The binder covers a patch of the YopX domain-containing protein from Shouchella clausii made up of short strands, a loop between them, and neighbouring loops that carry acidic side chains.

Target sequence: MTKCKACEDSEYKFRAWYSSGTKELMLYEDYPGQVFKWLSEGQPLEIMQYTGLKDKRGVEIYKADLYREGDNLYKVVRMDEHAMYGLKVIKTNYVLIRGLTFPIWHYIGNAPLQTRGEIVGNIYENSALLNN

The starting binder is an antibody Fv: VH: QVQLKQSGAELMKPGASVKISCKATGYSITNHNMEWVKQRPGHGLEWIGEINASKGATNYNEKFKGKATLTADTSSNTAYMQLSSLTSEDSAVYYCARLLIVYDGRRPYFGMDFWGQGTSVTVSS VL: DIQLTQSPASLSASVGETVTITCRASGNIYKYLAWYQQKQGKSPQLLVYNAAKLADGVPSRFSGSGSGTQYSLKINSLQPEDFGNYYCQHESIDSYTFGGGTKLELK

Backbone model:
């Protein structure tokens, strides 16, 4: 077994966007704390926490992911004043929700918003999705 | 059909500088980092550094900082390495190699999948 | 700083034999390891990446294995073209380290 089972089941895991002059990589941990070991070594990282939640396809949701539900595109953000994660509206056809941030557990109908859609990328690897 | 063709052997005097070329065909050097490797008998392979030709950015093995300078010309699809202040310790075969990054799930892995034929540099005393 | 120790430094074998070359890392490298073959007078060629994945065009008689600090390259049923030098390589995010090499000789 080559994968870190504890990392796969833990709500306390991270990934990092590594951006040196020669390489840009999304790095997922092989073991708990690896991102912070890299950070302590001076690596140029932007660190993103796993939210503890998965999309409708079972894909793990991380901070800075791009999340699509229907015609809406959201960015996964930390809501610091509430110590939780939210979905910030990036693109929508619905004027009333433009620029709003919803708690990630927010309900639409009978199901939480985070169970209705899917991860389509992140702001680092898929920045083209942020443009019109 | 990827090929890397390096410039020919060089016989150099101590203190001189030499510039080795590595011309790529079959792909654009803006799509893959180019790695440079030194090989001396009895010393195996040593990584010198790499260049991202699209950004013009370089990353060097600390041992070779000040010795090697990596550049690229995207219009000719050619990477270059200059070695300065040559000494007998610089006598070696020098290779360019294309970096391939392969993902296995979410994990990136690195391999130098195509290599140039090598350039022999001999520094006479 | 990760250091790689290859063993043996030199190995003699006959065509048709099975040989194993080892590469030991000074710390856990989590399968960030590649193997290269260099025949006499030629440039190196990638054989294995990710410890165990064969590069395109590499015969199935080659196989890589290992985890943690211990890695191996196995060559089943040696062919005449397999003689030469073999190098392991660890790839970190921003640097590359080669093992000292193993010379595989006929006989």
């Amino acid at each position: 077994m080559t994968k870190c089972k504890a990392c796969e089941d833990s709500e306390y895991k991270f990934r990092a966007w590594y951006s040196s002059g020669t390489k840009e990589l999304m790095l997922y941990e092989d073991y708990p704390g690896q991102v912070f070991k890299w950070l302590s070594e001076g690596q140029p990282l932007e660190i993103m926490q796993y939210t503890g939640l998965k999309d409708k396809r079972g894909v793990e949701i991380y901070k800075a992911d791009l999340y699509r539900e229907g015609d809406n595109l959201y960015k996964v953000v930390r809501m610091d004043e509430h110590a939780m994660y939210g979905l910030k509206v990036i693109k929508t056809n619905y004027v009333l929700i433009r620029g709003l941030t919803f708690p990630i557990w927010h309900y639409i109908g009978n199901a939480p918003l985070q169970t209705r859609g899917e991860i389509v990328g992140n702001i680092y690897e898929n920045s083209a999705l942020l443009n019109n | 059909q990827v090929q890397l063709k390096q410039s020919g052997a060089e016989l150099m005097k101590p203190g001189a500088s030499v510039k080795i070329s590595c011309k790529a065909t079959g792909y654009s050097i803006t799509n893959h980092n180019m790695e440079w490797v030194k090989q001396r008998p009895g010393h195996g392979l040593e990584w010198i550094g790499e260049i991202n030709a699209s950004k013009g950015a370089t990353n060097y093995n600390e041992k070779f900082k000040g010795k090697a300078t990596l550049t690229a010309d995207t219009s000719s699809n050619t990477a270059y390495m200059q070695l300065s202040s040559l000494t007998s310790e610089d006598s070696a075969v020098y290779y360019c190699a294309r970096l391939l990054i392969v993902y296995d799930g979410r994990r990136p892995y690195f391999g130098m999948d195509f290599w140039g034929q090598g350039t022999s540099v001999t520094v006479s005393s | 700083d990760i250091q790689l120790t290859q063993s043996p430094a030199s190995l003699s074998a006959s065509v048709g034999e099975t040989v194993t070359i080892t590469c030991r890392a000074s710390g856990n490298i989590y399968k960030y390891l590649a193997w290269y073959q260099q025949k006499q007078g030629k440039s190196p060629q990638l054989l294995v990446y990710n410890a165990a994945k064969l590069a395109d065009g590499v015969p199935s008689r080659f196989s890589g294995s290992g985890s943690g600090t211990q890695y191996s390259l196995k060559i089943n049923s040696l062919q005449p073209e397999d003689f030469g030098n073999y190098y392991c390589q660890h790839e970190s995010i921003d640097s590359y380290t080669f093992g000292g090499g193993t010379k595989l000789e006929l006989k």

All structures and outcomes here are determined computationally, not measured by experiment. Binder residues carry the prefix H: or L: for the heavy or light chain and are numbered sequentially along each chain, while target residues have no prefix. Each variant is built on and compared with the baseline, the best design so far.

H:Glu50Gln, in CDR-H2, is strongly disfavored by the calculation. The glutamate lies against Thr22, hydrogen bonds to it and forms a salt bridge with Lys23. Glutamine has nearly the same shape but no charge, and with it the binder cannot be placed reliably on the target. The charge pair with Lys23 therefore seems to anchor the complex, and H:Glu50 stays.

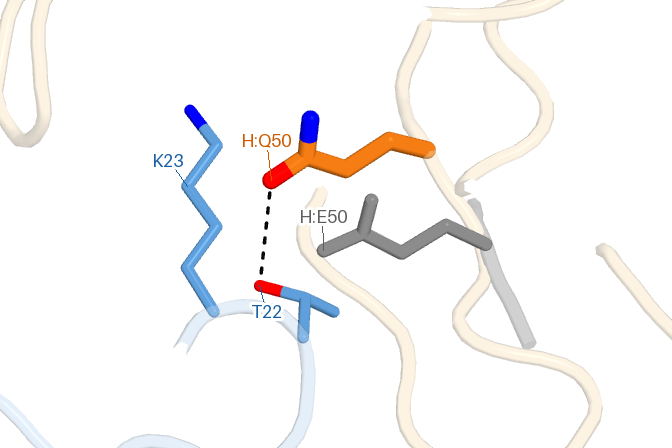
H:Glu50Gln beside Thr22 and Lys23, with the old side chain in gray, the new one in orange and target residues in blue. Only one of the repeated predictions is pictured each time, with dashes for its possible hydrogen bonds; the discussion ignores those that don't recur across predictions.

With H:Lys55Arg, H:Tyr109Phe and L:Tyr32His together, computed binding goes up. In CDR-H2, arginine keeps the lysine's salt bridge to Glu24, while its broader head also rests against that residue and hydrogen bonds to the Ser20 backbone. Neither ring at H:109, in CDR-H3, contacts the target consistently. In CDR-L1, histidine only grazes Asp30, to which the tyrosine hydrogen bonds. This variant alone cannot apportion the credit, and all three edits enter the baseline.

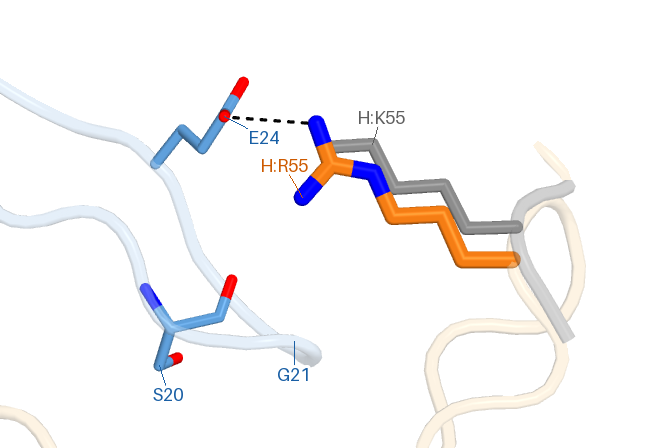
H:Lys55Arg with target residues Ser20, Gly21 and Glu24.

The reversion L:His32Tyr is predicted to be deleterious. Tyrosine recovers the hydrogen bond to Asp30 and packs against it, so the contacts do not explain the result. The comparison does isolate histidine as the preferred residue in this background, and it is kept.

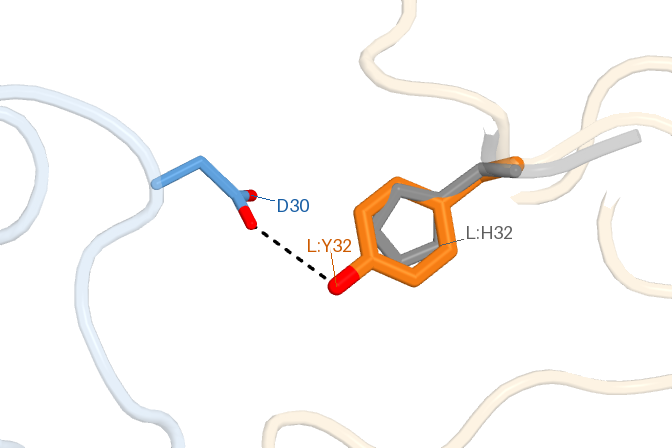
L:His32Tyr next to the target's Asp30.

H:Gly111Ala, in CDR-H3, improves the modelled interface. Neither residue has a lasting contact with the target, and elsewhere L:Ile93 loses its packing against Leu27. Alanine restricts the backbone more than glycine does and may steady the loop, though the contacts themselves offer no explanation. The edit joins the baseline.

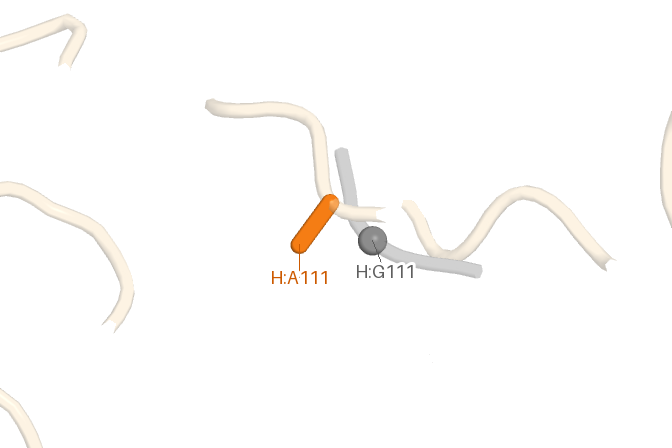
H:Gly111Ala, with no target residue near enough to be drawn.

H:Tyr103Met sends computed binding sharply down. This CDR-H3 tyrosine only brushes Leu25, and methionine makes no persistent contact. Two other interactions disappear: the hydrogen bond from H:Glu50 to Thr22 and the packing of H:Arg107 against Tyr28. The tyrosine may brace the binding loops in a way that a flexible side chain cannot, and it is retained.

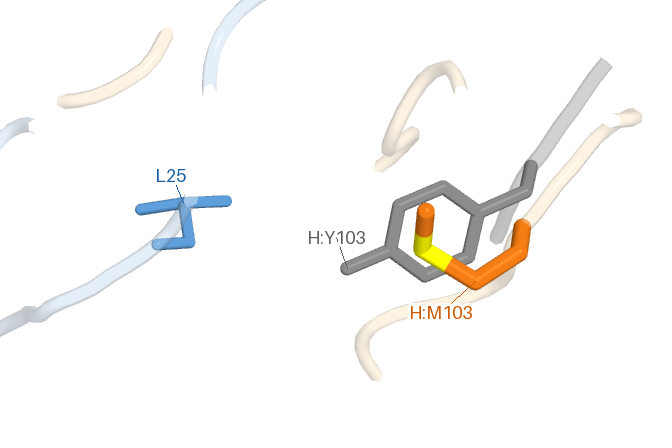
H:Tyr103Met and the target's Leu25.

The combination of H:Asn33Tyr, H:Ala57Ser and L:Ile93His is disfavored by the calculation. In CDR-H1, tyrosine preserves the asparagine's hydrogen bond to the Thr22 backbone and adds packing against Thr22 and Lys23. Serine sits on Gly21 and Thr22 as alanine does, and also hydrogen bonds to their backbone. In CDR-L3, histidine keeps the Tyr18 contact and a backbone hydrogen bond to Lys23, trades packing on Lys23 and Leu25 for Leu27 and Trp38, and hydrogen bonds to Gln43.

H:Asn59 gains contact with Thr22, but H:Glu50 loses its hydrogen bond there and H:Phe110 comes away from Lys23. The new contacts may displace more useful ones, although no single edit can be blamed. None is carried forward.

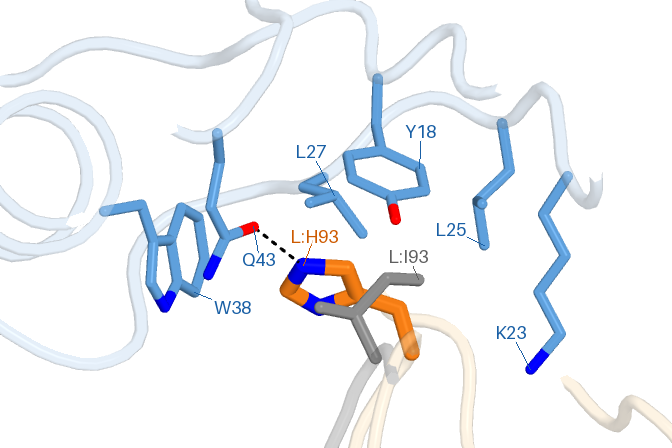
L:Ile93His among target residues Tyr18, Lys23, Leu25, Leu27, Trp38 and Gln43.

A variant carrying H:Asn52Arg, H:Arg55Tyr and H:Pro108Ala is predicted to be neutral. At H:52, arginine still lies against Thr22, but the hydrogen bond moves from the backbone of Thr22 to that of Gly21. Tyrosine at H:55 gives up Ser20 and Glu24 for a faint contact with Gly21, and alanine at H:108 scarcely reaches Leu25, against which the proline packs. Gains and losses may be cancelling, and the baseline is unchanged.

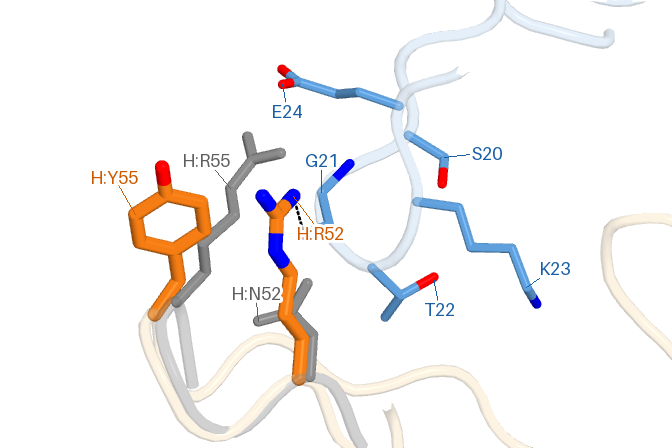
H:Asn52Arg and H:Arg55Tyr along the target segment from Ser20 to Glu24.

With H:Arg55Glu, the modelled interface deteriorates. The Glu24 salt bridge and the Ser20 hydrogen bond both go, leaving only a slight touch on Gly21. H:Asn52 gains a hydrogen bond to the Gly21 backbone, but H:Glu50 loses both its hydrogen bond and its packing with Thr22. A carboxylate can neither pair with Glu24 nor donate a hydrogen bond, which probably accounts for the decline. Arginine stays.

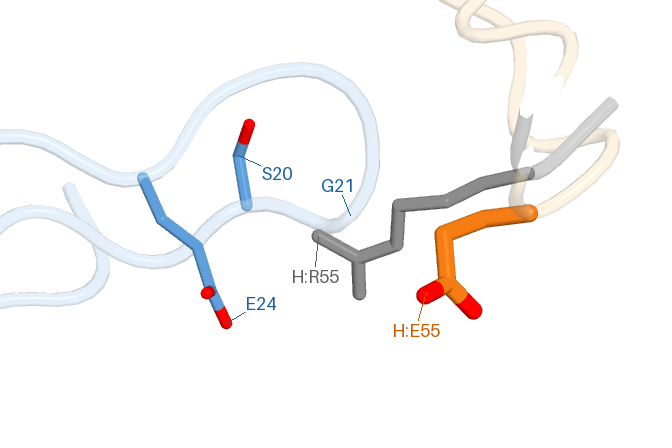
H:Arg55Glu near Ser20, Gly21 and Glu24 of the target.

On its own, H:Arg55Tyr lowers computed binding. Tyrosine again forfeits Ser20 and Glu24 and just reaches Gly21. H:Glu50 loses its hydrogen bond to Thr22, and L:Ile93 shifts its packing from Lys23 and Leu25 to Leu27. Since both a neutral and an acidic replacement are disfavored, losing arginine's interactions seems a better explanation than charge repulsion alone. The edit is dropped, and its cost suggests that its companions compensate for it in the earlier triple variant.

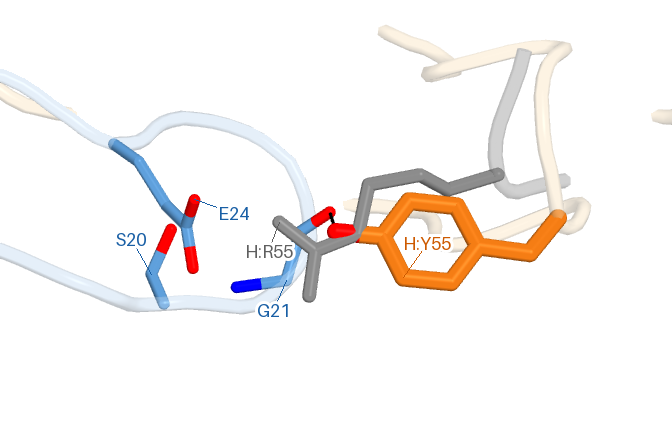
H:Arg55Tyr shown with the target's Ser20, Gly21 and Glu24.

H:Arg106Phe, in CDR-H3, is predicted to be highly deleterious. Although the arginine sits near the like charge of Arg15, it packs against Tyr28 and hydrogen bonds to both Tyr28 and the Glu60 backbone. Phenylalanine lies against Tyr28 and Lys3 but can make neither bond. H:Arg107 also loses Tyr28, and L:Ile93 stops packing on Lys23 and Leu25, moving onto Leu27, which H:Pro108 now contacts too. The site appears to need polar interactions as well as bulk, so the baseline stands.

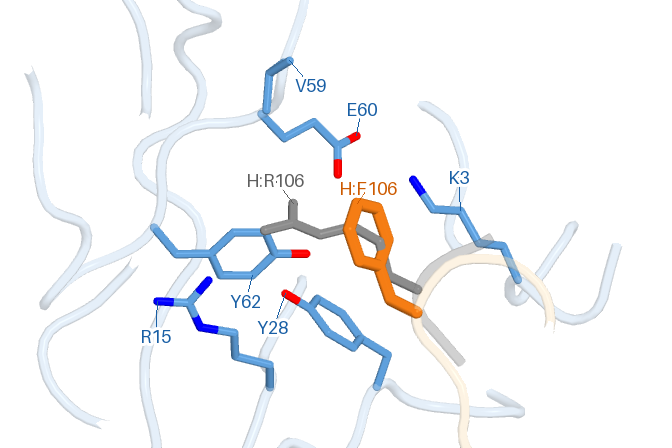
H:Arg106Phe with nearby target residues, including Lys3, Arg15, Tyr28 and Glu60.

H:Tyr103Phe is disfavored by the calculation. Removing only the hydroxyl costs the marginal Leu25 contact and, again, the hydrogen bond between H:Glu50 and Thr22. The penalty is smaller than with methionine, suggesting that ring and hydroxyl both contribute, probably indirectly. Tyrosine remains in place.

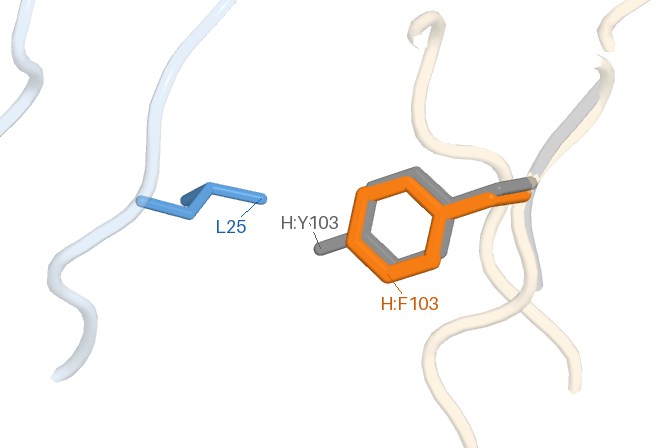
H:Tyr103Phe alongside target residue Leu25.

When H:Arg106Val, H:Arg107Asn and L:His32Tyr are combined, computed binding falls steeply. Valine touches Tyr28 but lacks the hydrogen bonds of H:Arg106. Asparagine packs against Lys3 and Tyr28 and bonds to the Tyr28 backbone, but gives up the salt bridge from H:Arg107 to Asp30. At L:32, tyrosine adds packing to an Asp30 hydrogen bond that histidine also makes in this baseline. H:Pro108 loses Leu25, and L:Ile93 again swaps its packing on Lys23 and Leu25 for Leu27. Removing two positive charges beside acidic loops is a plausible cause, though the edits are not separated here. All three are discarded.

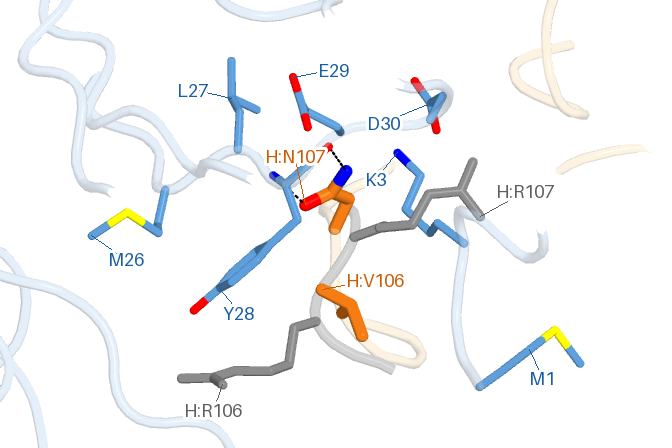
H:Arg106Val and H:Arg107Asn with target residues including Lys3, Tyr28 and Asp30.

With H:Asn33Leu, H:Arg106Asp and L:Ile93Val, the modelled interface deteriorates severely. No dependable bound arrangement emerges, so only the old contacts offer clues. Leucine lacks the amide that can bond to the Thr22 backbone, aspartate reverses the charge near Glu60, and valine has less reach toward Tyr18, Lys23 and Leu25. Any of these could contribute, and none is adopted.

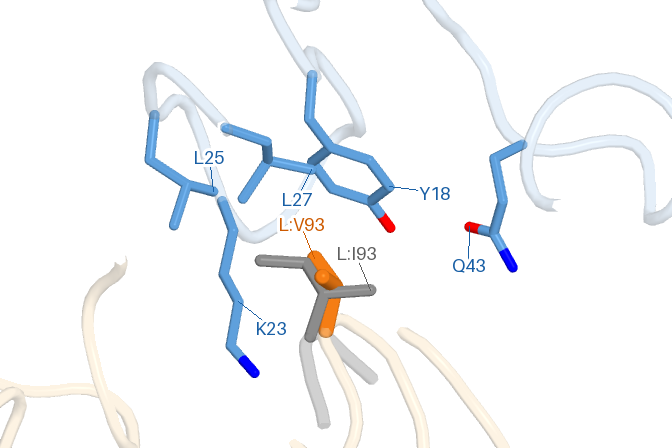
L:Ile93Val amid the target's Tyr18, Lys23, Leu25, Leu27 and Gln43.

H:Pro108Ala alone leaves computed binding about the same. Packing against Leu25 dwindles to a light touch, while L:Ile93 picks up Leu27. The proline ring seems dispensable, but alanine brings no advantage and is not kept. By inference, H:Asn52Arg is the likelier source of compensation for H:Arg55Tyr in the neutral triple variant, although it is untested alone.

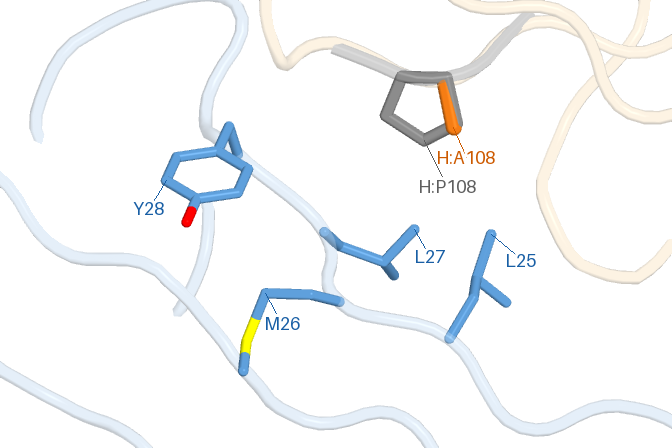
H:Pro108Ala beside the target strand from Leu25 to Tyr28.

The best design overall carries H:Lys55Arg, H:Tyr109Phe, H:Gly111Ala and L:Tyr32His. The calculation strongly favors it over the starting Fv, with moderate confidence in the predicted interface.

Final sequence: VH: QVQLKQSGAELMKPGASVKISCKATGYSITNHNMEWVKQRPGHGLEWIGEINASRGATNYNEKFKGKATLTADTSSNTAYMQLSSLTSEDSAVYYCARLLIVYDGRRPFFAMDFWGQGTSVTVSS VL: DIQLTQSPASLSASVGETVTITCRASGNIYKHLAWYQQKQGKSPQLLVYNAAKLADGVPSRFSGSGSGTQYSLKINSLQPEDFGNYYCQHESIDSYTFGGGTKLELK

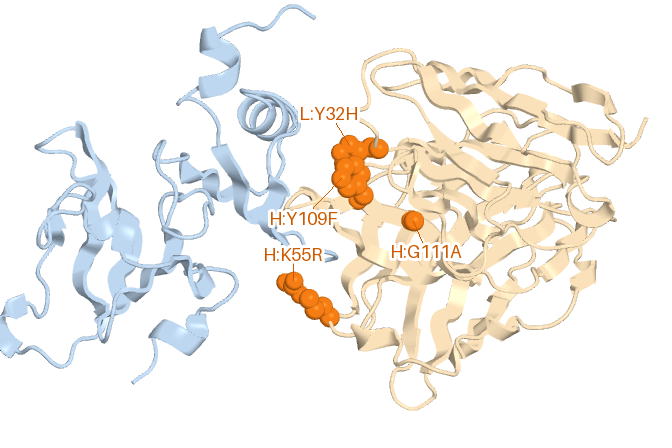
The whole final complex, with the target in pale blue, the binder in pale orange and side chains that differ from the start as orange spheres.

The predictions favor a binder that matches this target's charges and hydrogen bonds to its exposed backbone. That means an acid at H:50 for Thr22 and Lys23, arginine at H:55 for Ser20 and Glu24, and arginine at H:106 for Tyr28 and Glu60. Arginine at H:107 pairs with Asp30, though its value is not isolated. Around these, asparagines at H:33 and H:52 hold the Thr22 backbone, while the nonpolar H:Phe110 and L:Ile93 cover Lys23 and Leu25.

Histidine is favored over tyrosine at L:32. Tyrosine at H:103 and alanine at H:111 are preferred despite little or no target contact, and H:108 accepts either proline or alanine. The predictions argue against neutralizing H:50, placing an acid or tyrosine alone at H:55, making H:106 hydrophobic, or adding contacts at the expense of those already holding Thr22 and Lys23.